# A helical minibinder against a plasmid pRiA4b ORF-3 family protein

The target was a plasmid pRiA4b ORF-3 family protein from Flammeovirgaceae. Its binding site spanned helices and loops where acidic side chains lay among aromatic residues, leucines and methionines.

Target sequence: MSGKVYQFKMNLVEAKPPIWRRFQVYADITFEELHYIIQTVMEWGDNHLWAFTIPGVKGVITPDLEEAESDDKDPQETVLSDLVKEEKATIMYEYDFGDSWLHELKLEKILEPEDGKFYPNCEMGMGAGPLENVGGIWGYMRVLEALKNPKDDEHKEVKRWFKEMEMEDYDPSYFDASEVSAWLRELYED

Starting minibinder, 63 residues: RRDFSEFFRKQLLAQLKVLLKKHGIDVKGMTLEDRVEAARNNPDISDTPRFKRIRRLYRILLR

Predicted complex (target, then binder):
């Protein structure tokens, strides 16, 4: 797998409308690097614990090793292609054990790197990365529904909160893959 | 007090570099703080939804 590229499609579980990213990484990155790439494409700040789990692989891959089981793995030392080797393989990624932002990554393609193309990159996506600390995907969707419906019991409170946070222009459907790919280039080119 | 992720700071540096360069501003030699101030002082940037999000994240970093 050295020198190969993995193309993933990542879906935020339960999101309606769908929130997803299609992105490409070198197969020989670590799970810690994969975590940082996911944080970037979701526009999140790496402010919570997280874990990967892989069907058929014992243990979790997580920086939270204080109560590590014998099969748990350090993301800094665990290479992606050592555990994920085949197209259609899935990886589960949970960010923030309180809010439980659960993602399903599907390995769509194993590719050779293209000349003149930068890796990692984001090819395509849909939906803004949710606001953090709102009670996970269900809390986020509840906030958006409250904001949209003037008759909602929480409408005034959520609208005031958005105004105080200067989020009156917030668009939950906004995603720009070229913007995110430019950030990935800046993070990895140096 | 929480330990701030070095990644969080790097992410803000990258996002501000892309934003400022899109508006013709070279970030060579600029700290994170310099980049935030340059964006804040540019009327074509300061009221954009992108900069407002970056500013909220920057306030979290400063705490």
């Amino acid at each position: 797998m050295s020198g190969k590229v993995y193309q993933f499609k990542m879906n935020l579980v339960e999101a309606k409308p769908p929130i997803w990213r299609r992105f490409q990484v070198y197969a020989d990155i670590t799970f810690e690097e994969l975590h940082y790439i996911i944080q970037t494409v979701m526009e999140w700040g790496d402010n919570h614990l997280w874990a990967f789990t892989i069907p058929g692989v014992k243990g979790v891959i997580t920086p939270d090793l204080e109560e590590a089981e014998s099969d748990d793995k350090d993301p800094q030392e665990t290479v992606l292609s050592d555990l994920v080797k085949e197209e259609k393989a899935t990886i589960m990624y949970e960010y923030d054990f309180g809010d439980s932002w659960l993602h399903e990554l599907k390995l769509e393609k194993i590719l050779e790197p293209e000349d003149g193309k930068f890796y990692p990159n984001c090819e395509m996506g849909m939906g803004a990365g949710p606001l953090e600390n709102v009670g996970g995907i269900w809390g986020y969707m509840r906030v958006l529904e409250a904001l949209k419906n003037p008759k909602d019991d929480e409408h005034k409170e959520v609208k005031r909160w958005f105004k105080e946070m200067e989020m009156e222009d917030y668009d939950p459907s906004y995603f720009d893959a070229s913007e995110v790919s430019a950030w990935l280039r800046e993070l990895y080119e140096d | 007090r929480r330990d701030f992720s070095e990644f969080f700071r790097k992410q803000l540096l990258a996002q501000l570099k892309v934003l400022l360069k899109k508006h013709g501003i070279d970030v060579k030699g600029m700290t994170l703080e310099d980049r935030v101030e340059a964006a804040r002082n540019n009327p074509d940037i300061s009221d954009t939804p992108r900069f407002k999000r970056i500013r909220r994240l920057y306030r979290i970093l400063l705490r």

All structures, and every judgment of how a swap affected binding, were computed rather than measured. Each trial modified the best design so far, termed the incumbent.

## Helices 1 and 3 around the target's Trp183

In trial 1, the Q15M swap was predicted to boost affinity and was carried forward. Both side chains rested against the target's Trp183, but methionine's flexible, nonpolar thioether probably suited the indole ring better than an amide did. Elsewhere on helix 1, the binder's Phe4 and Phe8 gained contact with the target's His48 and Asn47, respectively, and its Gln11 formed a hydrogen bond to the target's Thr40.

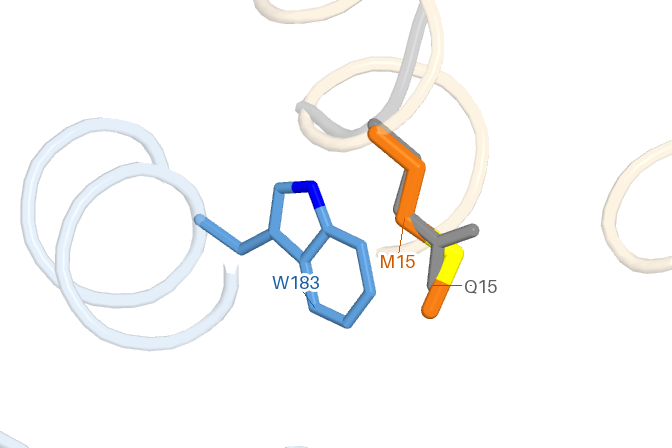
Q15M beside the target's Trp183, with the old side chain in gray, the new in orange and the target in blue. In every panel, a dashed line is a polar contact in that particular model; the text goes by what most predictions agree on, which may be fewer bonds.

Grafting D47Y/R50I/R53K onto the incumbent in trial 2 loosened its modelled grip, and the set was discarded. Ile50 preserved packing against the target's Glu179 and Trp183 but could not form arginine's salt bridges to Glu43 and Glu179. Lys53 still paired with the target's Glu43 but lost a hydrogen bond to the Gly129 backbone, while the binder's Tyr47 found no stable partner. The lost polar contacts were a plausible cause, although no swap was isolated.

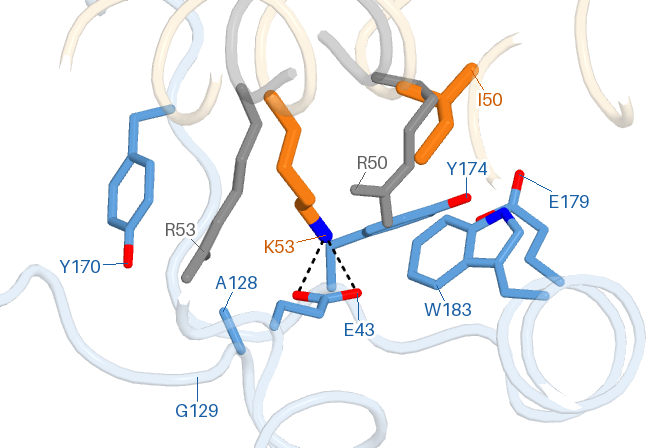
R50I and R53K among the target's Glu43, Gly129, Glu179 and Trp183.

## The rim of the interface and the binder's N-terminus

Trial 3 altered the binder by I60M, which kept its predicted grip about as it was. Ile60 had only grazed the target's Asn47, whereas methionine lay against the target's Glu132. A nonpolar contact with a charged residue presumably offered little, and the swap was not retained.

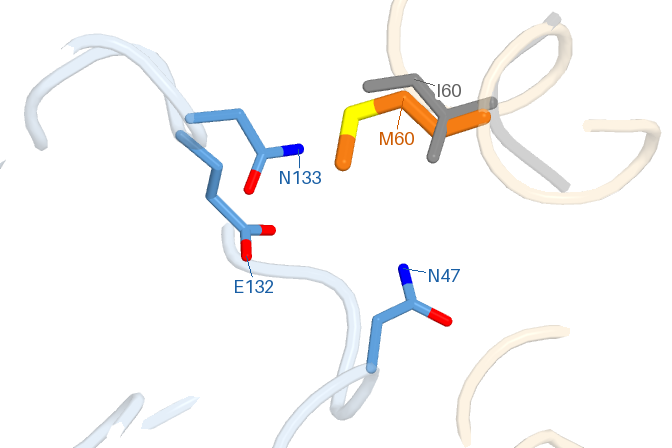
I60M near the target's Asn47, Glu132 and Asn133.

The K10I swap of trial 4 compromised computed affinity and was rejected. Either side chain merely brushed the target's Leu187, so direct contacts did not explain the decline. The effect may have been indirect, since the binder's Phe4, Gln11 and Arg53 lost their respective contacts with the target's His48, Thr40 and Gly129.

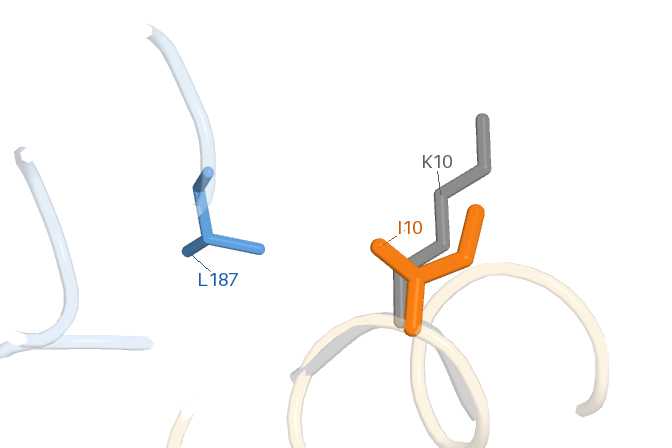
K10I beside the target's Leu187.

Adding R2I/F4H/K10Q in trial 5 left the expected grip essentially unchanged, and the incumbent stayed. Ile2 exchanged arginine's salt bridge with the target's Asp46 for packing against Leu187 and Tyr188. Whereas Phe4 had lain along the target's Asp46–His48 loop, His4 hydrogen-bonded to the target's Tyr36 and Asp46. The binder's Gln10 remained marginal. These gains may have offset the losses, which included contact between the binder's Phe7 and the target's Leu187.

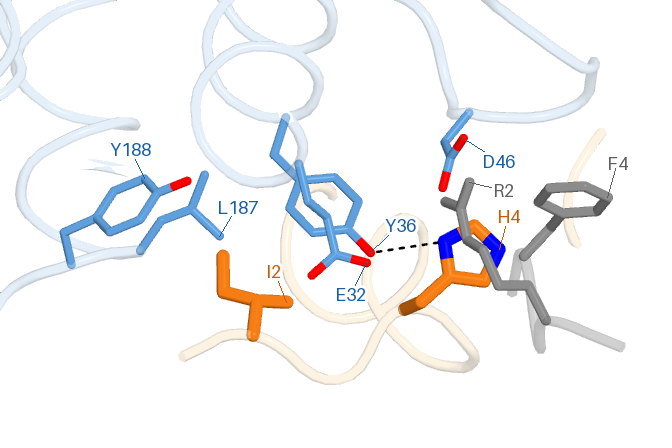
R2I and F4H near the target's Tyr36, Asp46, Leu187 and Tyr188, with the old binder superposed on the new pose.

In trial 6 the binder received R2W, which preserved its modelled grip and was not adopted. Tryptophan gave up the salt bridge to the target's Asp46 and settled against Leu49, apparently an even trade of charge pairing for hydrophobic contact.

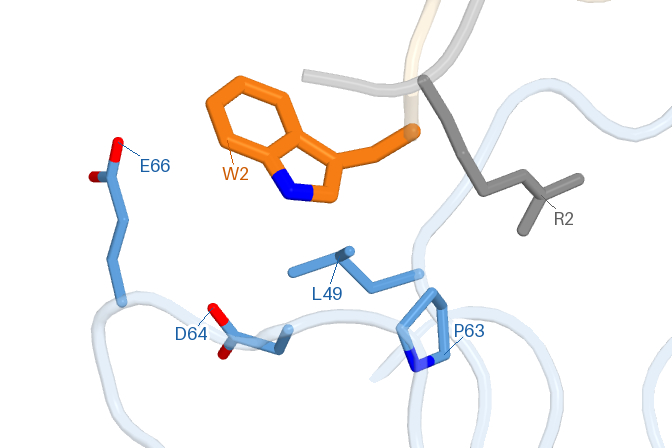
R2W near the target's Leu49 and Pro63, with the old binder superposed on the new pose.

## The aromatic face of helix 1, the arginines of helix 3 and their neighbours

The F7D/Q11S/R53W swaps of trial 7 severely compromised predicted affinity and were discarded. No reliable pose emerged, so only the old contacts could be interpreted. Phe7 had packed against the target's Tyr36, Asp46 and Leu187, Gln11 had hydrogen-bonded to the target's Thr40 and Trp44, and Arg53 had paired with the target's Glu43. Adding a carboxylate and removing a cation probably suited this acidic site poorly, but the cost could not be apportioned.

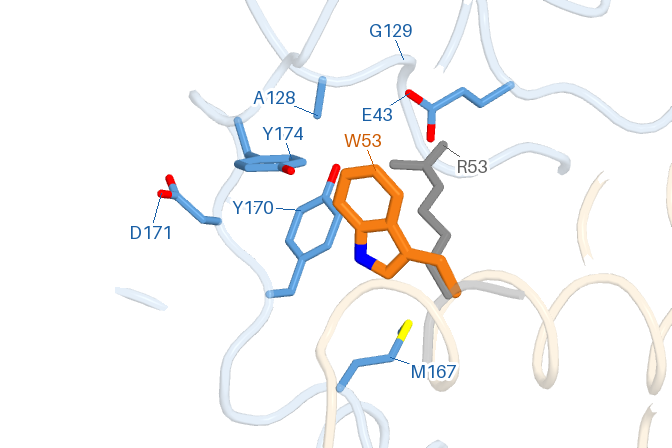
R53W with the target's Glu43, Gly129, Met167 and Tyr174.

Grafting R2K/F7W/D47G onto the incumbent in trial 8 left its computed grip much the same, and none of the swaps was kept. Trp7 retained the target's Tyr36 and Asp46 as partners and exchanged Leu187 for Gln39 and Thr40, suggesting room for a larger ring. The binder's Lys2 and Gly47 scarcely reached the target.

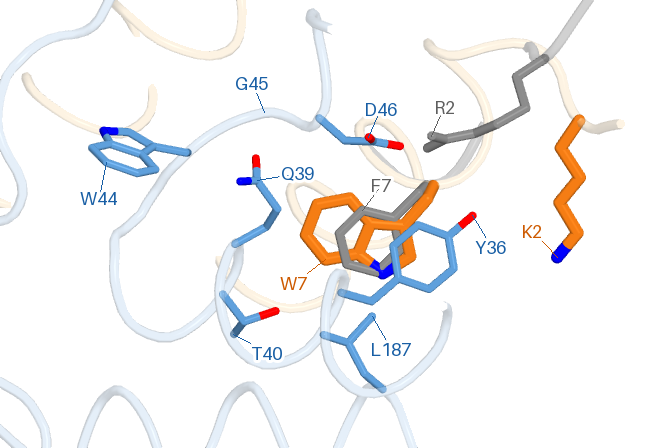
F7W and R2K near the target's Tyr36, Gln39, Thr40 and Asp46.

Trial 9 altered the binder by F4S/R50Y/R56V, which greatly loosened its predicted grip and was dropped. Ser4 lost phenylalanine's packing along the target's Asp46–His48 loop. Tyr50 hydrogen-bonded to the target's Trp183 but forfeited the salt bridges to Glu43 and Glu179. Arg56 had touched the target's Leu131, Met165 and Met167, of which valine reached only Met167. Any of these losses could have contributed.

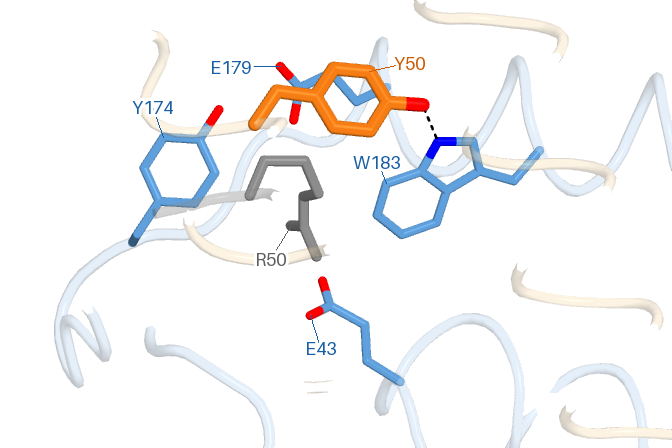
R50Y among the target's Glu43, Tyr174, Glu179 and Trp183.

The F4M swap of trial 10 spared modelled affinity without displacing the incumbent. Methionine covered the target's Asp46, Asn47 and His48 as phenylalanine had, implying that this contact did not require an aromatic ring.

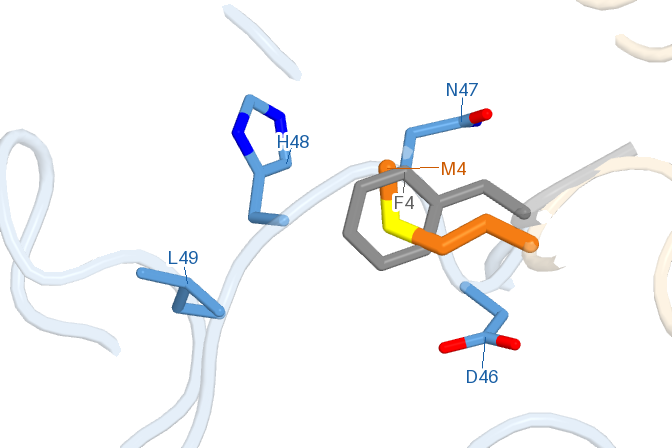
F4M beside the target's Asp46, Asn47, His48 and Leu49.

Introducing R2E in trial 11 left the incumbent's expected grip about the same, so arginine remained. Glutamate lost the salt bridge to the target's Asp46 and found no lasting replacement. Tolerance of a charge reversal suggested that this bridge contributed little.

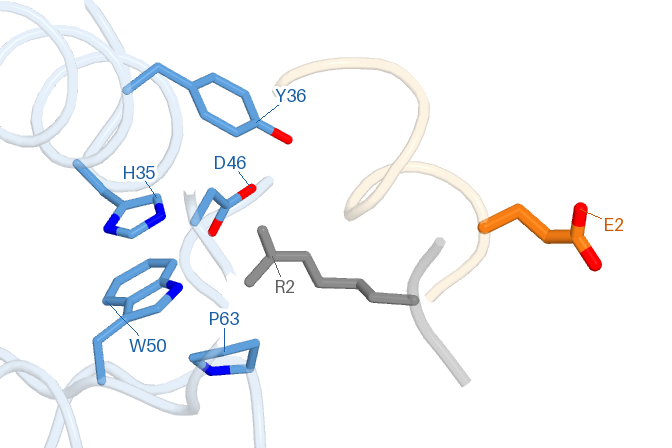
R2E with the target's His35, Tyr36 and Asp46.

In trial 12 the binder was altered by F4G/P49Q/R56P. Its computed grip was thereby loosened, and the set was rejected. Gln49 gained packing against the target's Asp171 and Tyr174, but Gly4 had no side chain to cover the target's Asp46–His48 loop, and Pro56 retained only the target's Met167. Glycine and proline also tend to destabilize helices, which may have added to the cost.

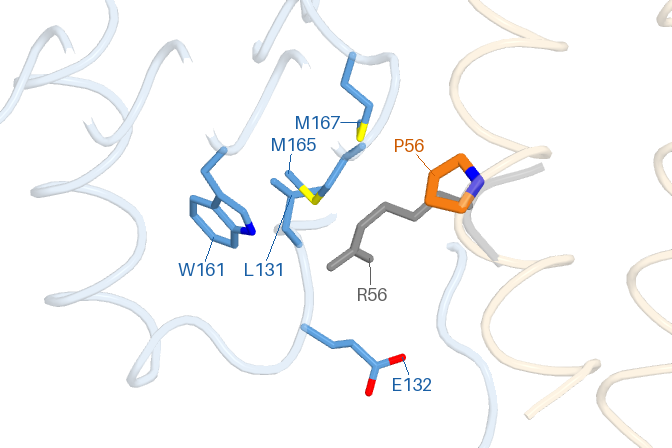
R56P near the target's Leu131, Met165 and Met167.

The R2D swap of trial 13 was predicted to spare affinity and was not carried forward. Like glutamate, aspartate made no persistent contact, again suggesting that the salt bridge to the target's Asp46 was dispensable. The binder's Phe4 also parted from the target's His48 without evident penalty.

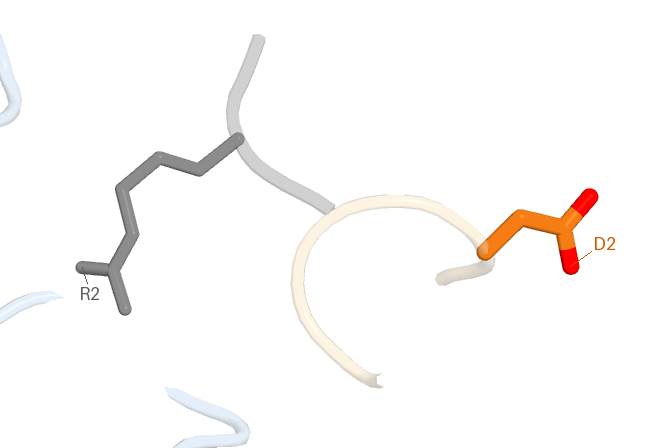
R2D with the old binder superposed on the new pose and no target residue near enough to draw.

## The surfaces around the target's Thr40 and Met167

Grafting Q11L/R56L/L57M onto the incumbent in trial 14 improved its predicted grip, and all three swaps were carried forward. Leu11 replaced glutamine's hydrogen bonds with packing against the target's Thr40. Leu56 lost contact with the target's Leu131 but kept Met165 and Met167, nonpolar partners that plausibly suited leucine better than arginine. Met57, like the leucine before it, only skimmed the target's Glu43, whose backbone gained a hydrogen bond from the binder's Arg53. No single swap could be credited.

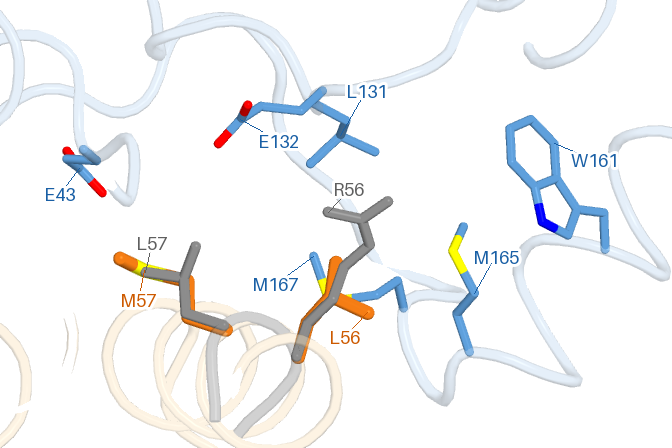
R56L and L57M near the target's Glu43, Leu131, Met165 and Met167.

Trial 15 altered the new incumbent by P49Y, which kept its modelled grip about level and was not retained. Proline had lacked a stable partner, whereas tyrosine spread across the target's Met167, Asp169, Tyr170, Asp171 and Tyr174 and hydrogen-bonded to the Asp171 backbone. However, the binder's Arg53 lost hydrogen bonds to the target's backbone at Glu43 and Gly129, perhaps cancelling the gain.

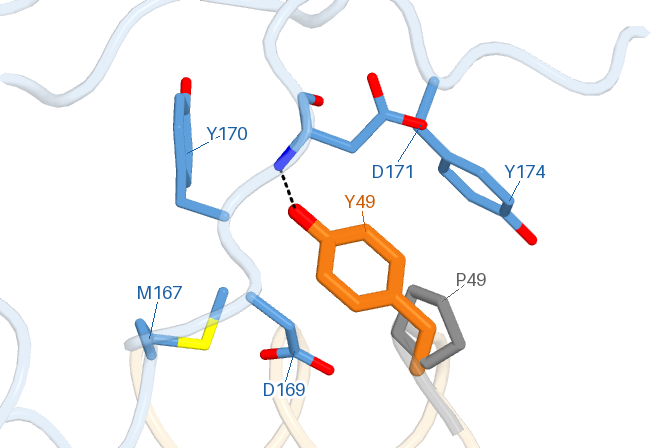
P49Y among the target's Met167, Asp169, Tyr170, Asp171 and Tyr174.

The R1S/R2K/R55Y swaps of trial 16 spared computed affinity, leaving the incumbent in place. The binder's Ser1 and Lys2 made no sustained contact. Tyr55 surrendered arginine's salt bridge and backbone hydrogen bond to the target's Glu166, a loss perhaps tolerated because the binder's Arg59 also paired with that glutamate.

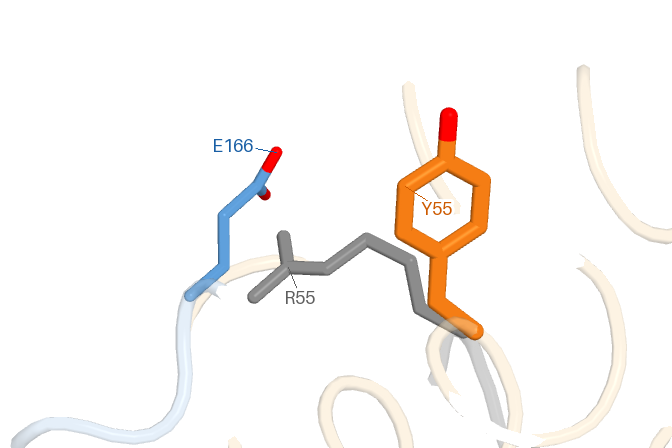
R55Y beside the target's Glu166.

Placing L11E on the incumbent in trial 17 left its predicted grip essentially unchanged, and leucine stayed. Glutamate traded packing against the target's Thr40 for glancing contacts in the same area, while the binder's Met15 and Met57 gained contact with the target's Glu43. This suggested that the improvement in trial 14 did not depend on a hydrophobic residue at position 11.

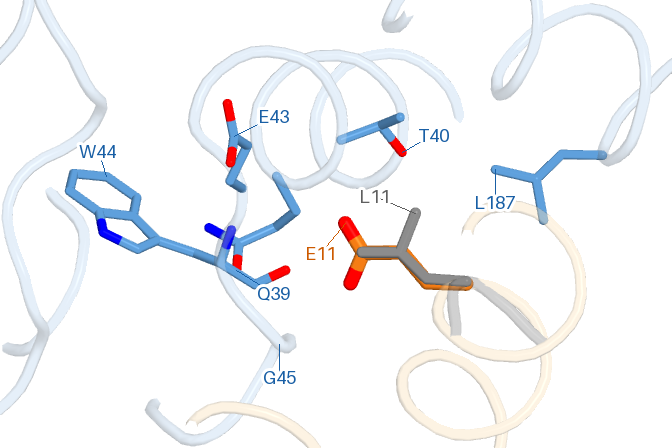
L11E near the target's Gln39, Thr40, Glu43 and Trp44.

## What the target wants from a binder

The best design overall came from trial 14. It carried Q11L/Q15M/R56L/L57M, had a confidently modelled interface and was predicted to bind better than the starting design.

Final sequence: RRDFSEFFRKLLLAMLKVLLKKHGIDVKGMTLEDRVEAARNNPDISDTPRFKRIRLMYRILLR

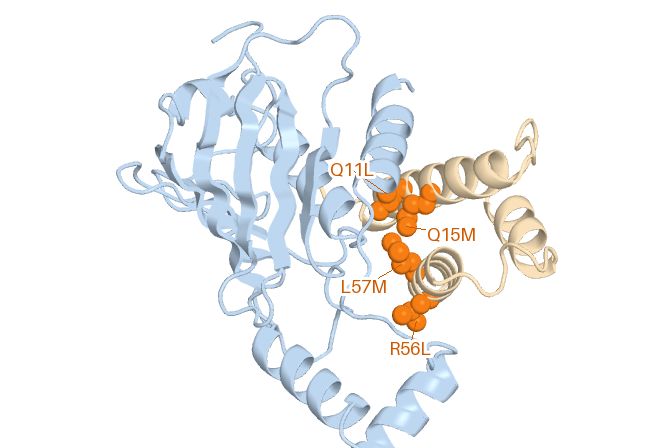
The final complex, with the target in pale blue, the binder in pale orange and the side chains changed by Q11L/Q15M/R56L/L57M as orange spheres.

On helix 1, the predictions favored a largely nonpolar face. Met15 against the target's Trp183 was the only gain traced to a single swap. Position 7 accepted phenylalanine or tryptophan against the target's Tyr36, and position 4 accepted phenylalanine, methionine or histidine near the target's Asp46. The binder's Phe8, Ala14, Lys17 and Val18 also lined the interface but were never varied.

On helix 3, they favored keeping Arg50 and Arg53, which together engaged the target's Glu43, Glu179 and nearby backbone. Leu56 against the target's Met165 and Met167 was favored as part of a set that included Met57. Binder positions 2, 11, 49, 55 and 60 appeared more permissive, and extra contacts there did not in themselves raise predicted affinity.

The predictions argued against isoleucine at position 10. They also disfavored combinations that removed Arg50 or Arg53, put aspartate at position 7, or shrank position 4 to serine or glycine while placing valine or proline at position 56.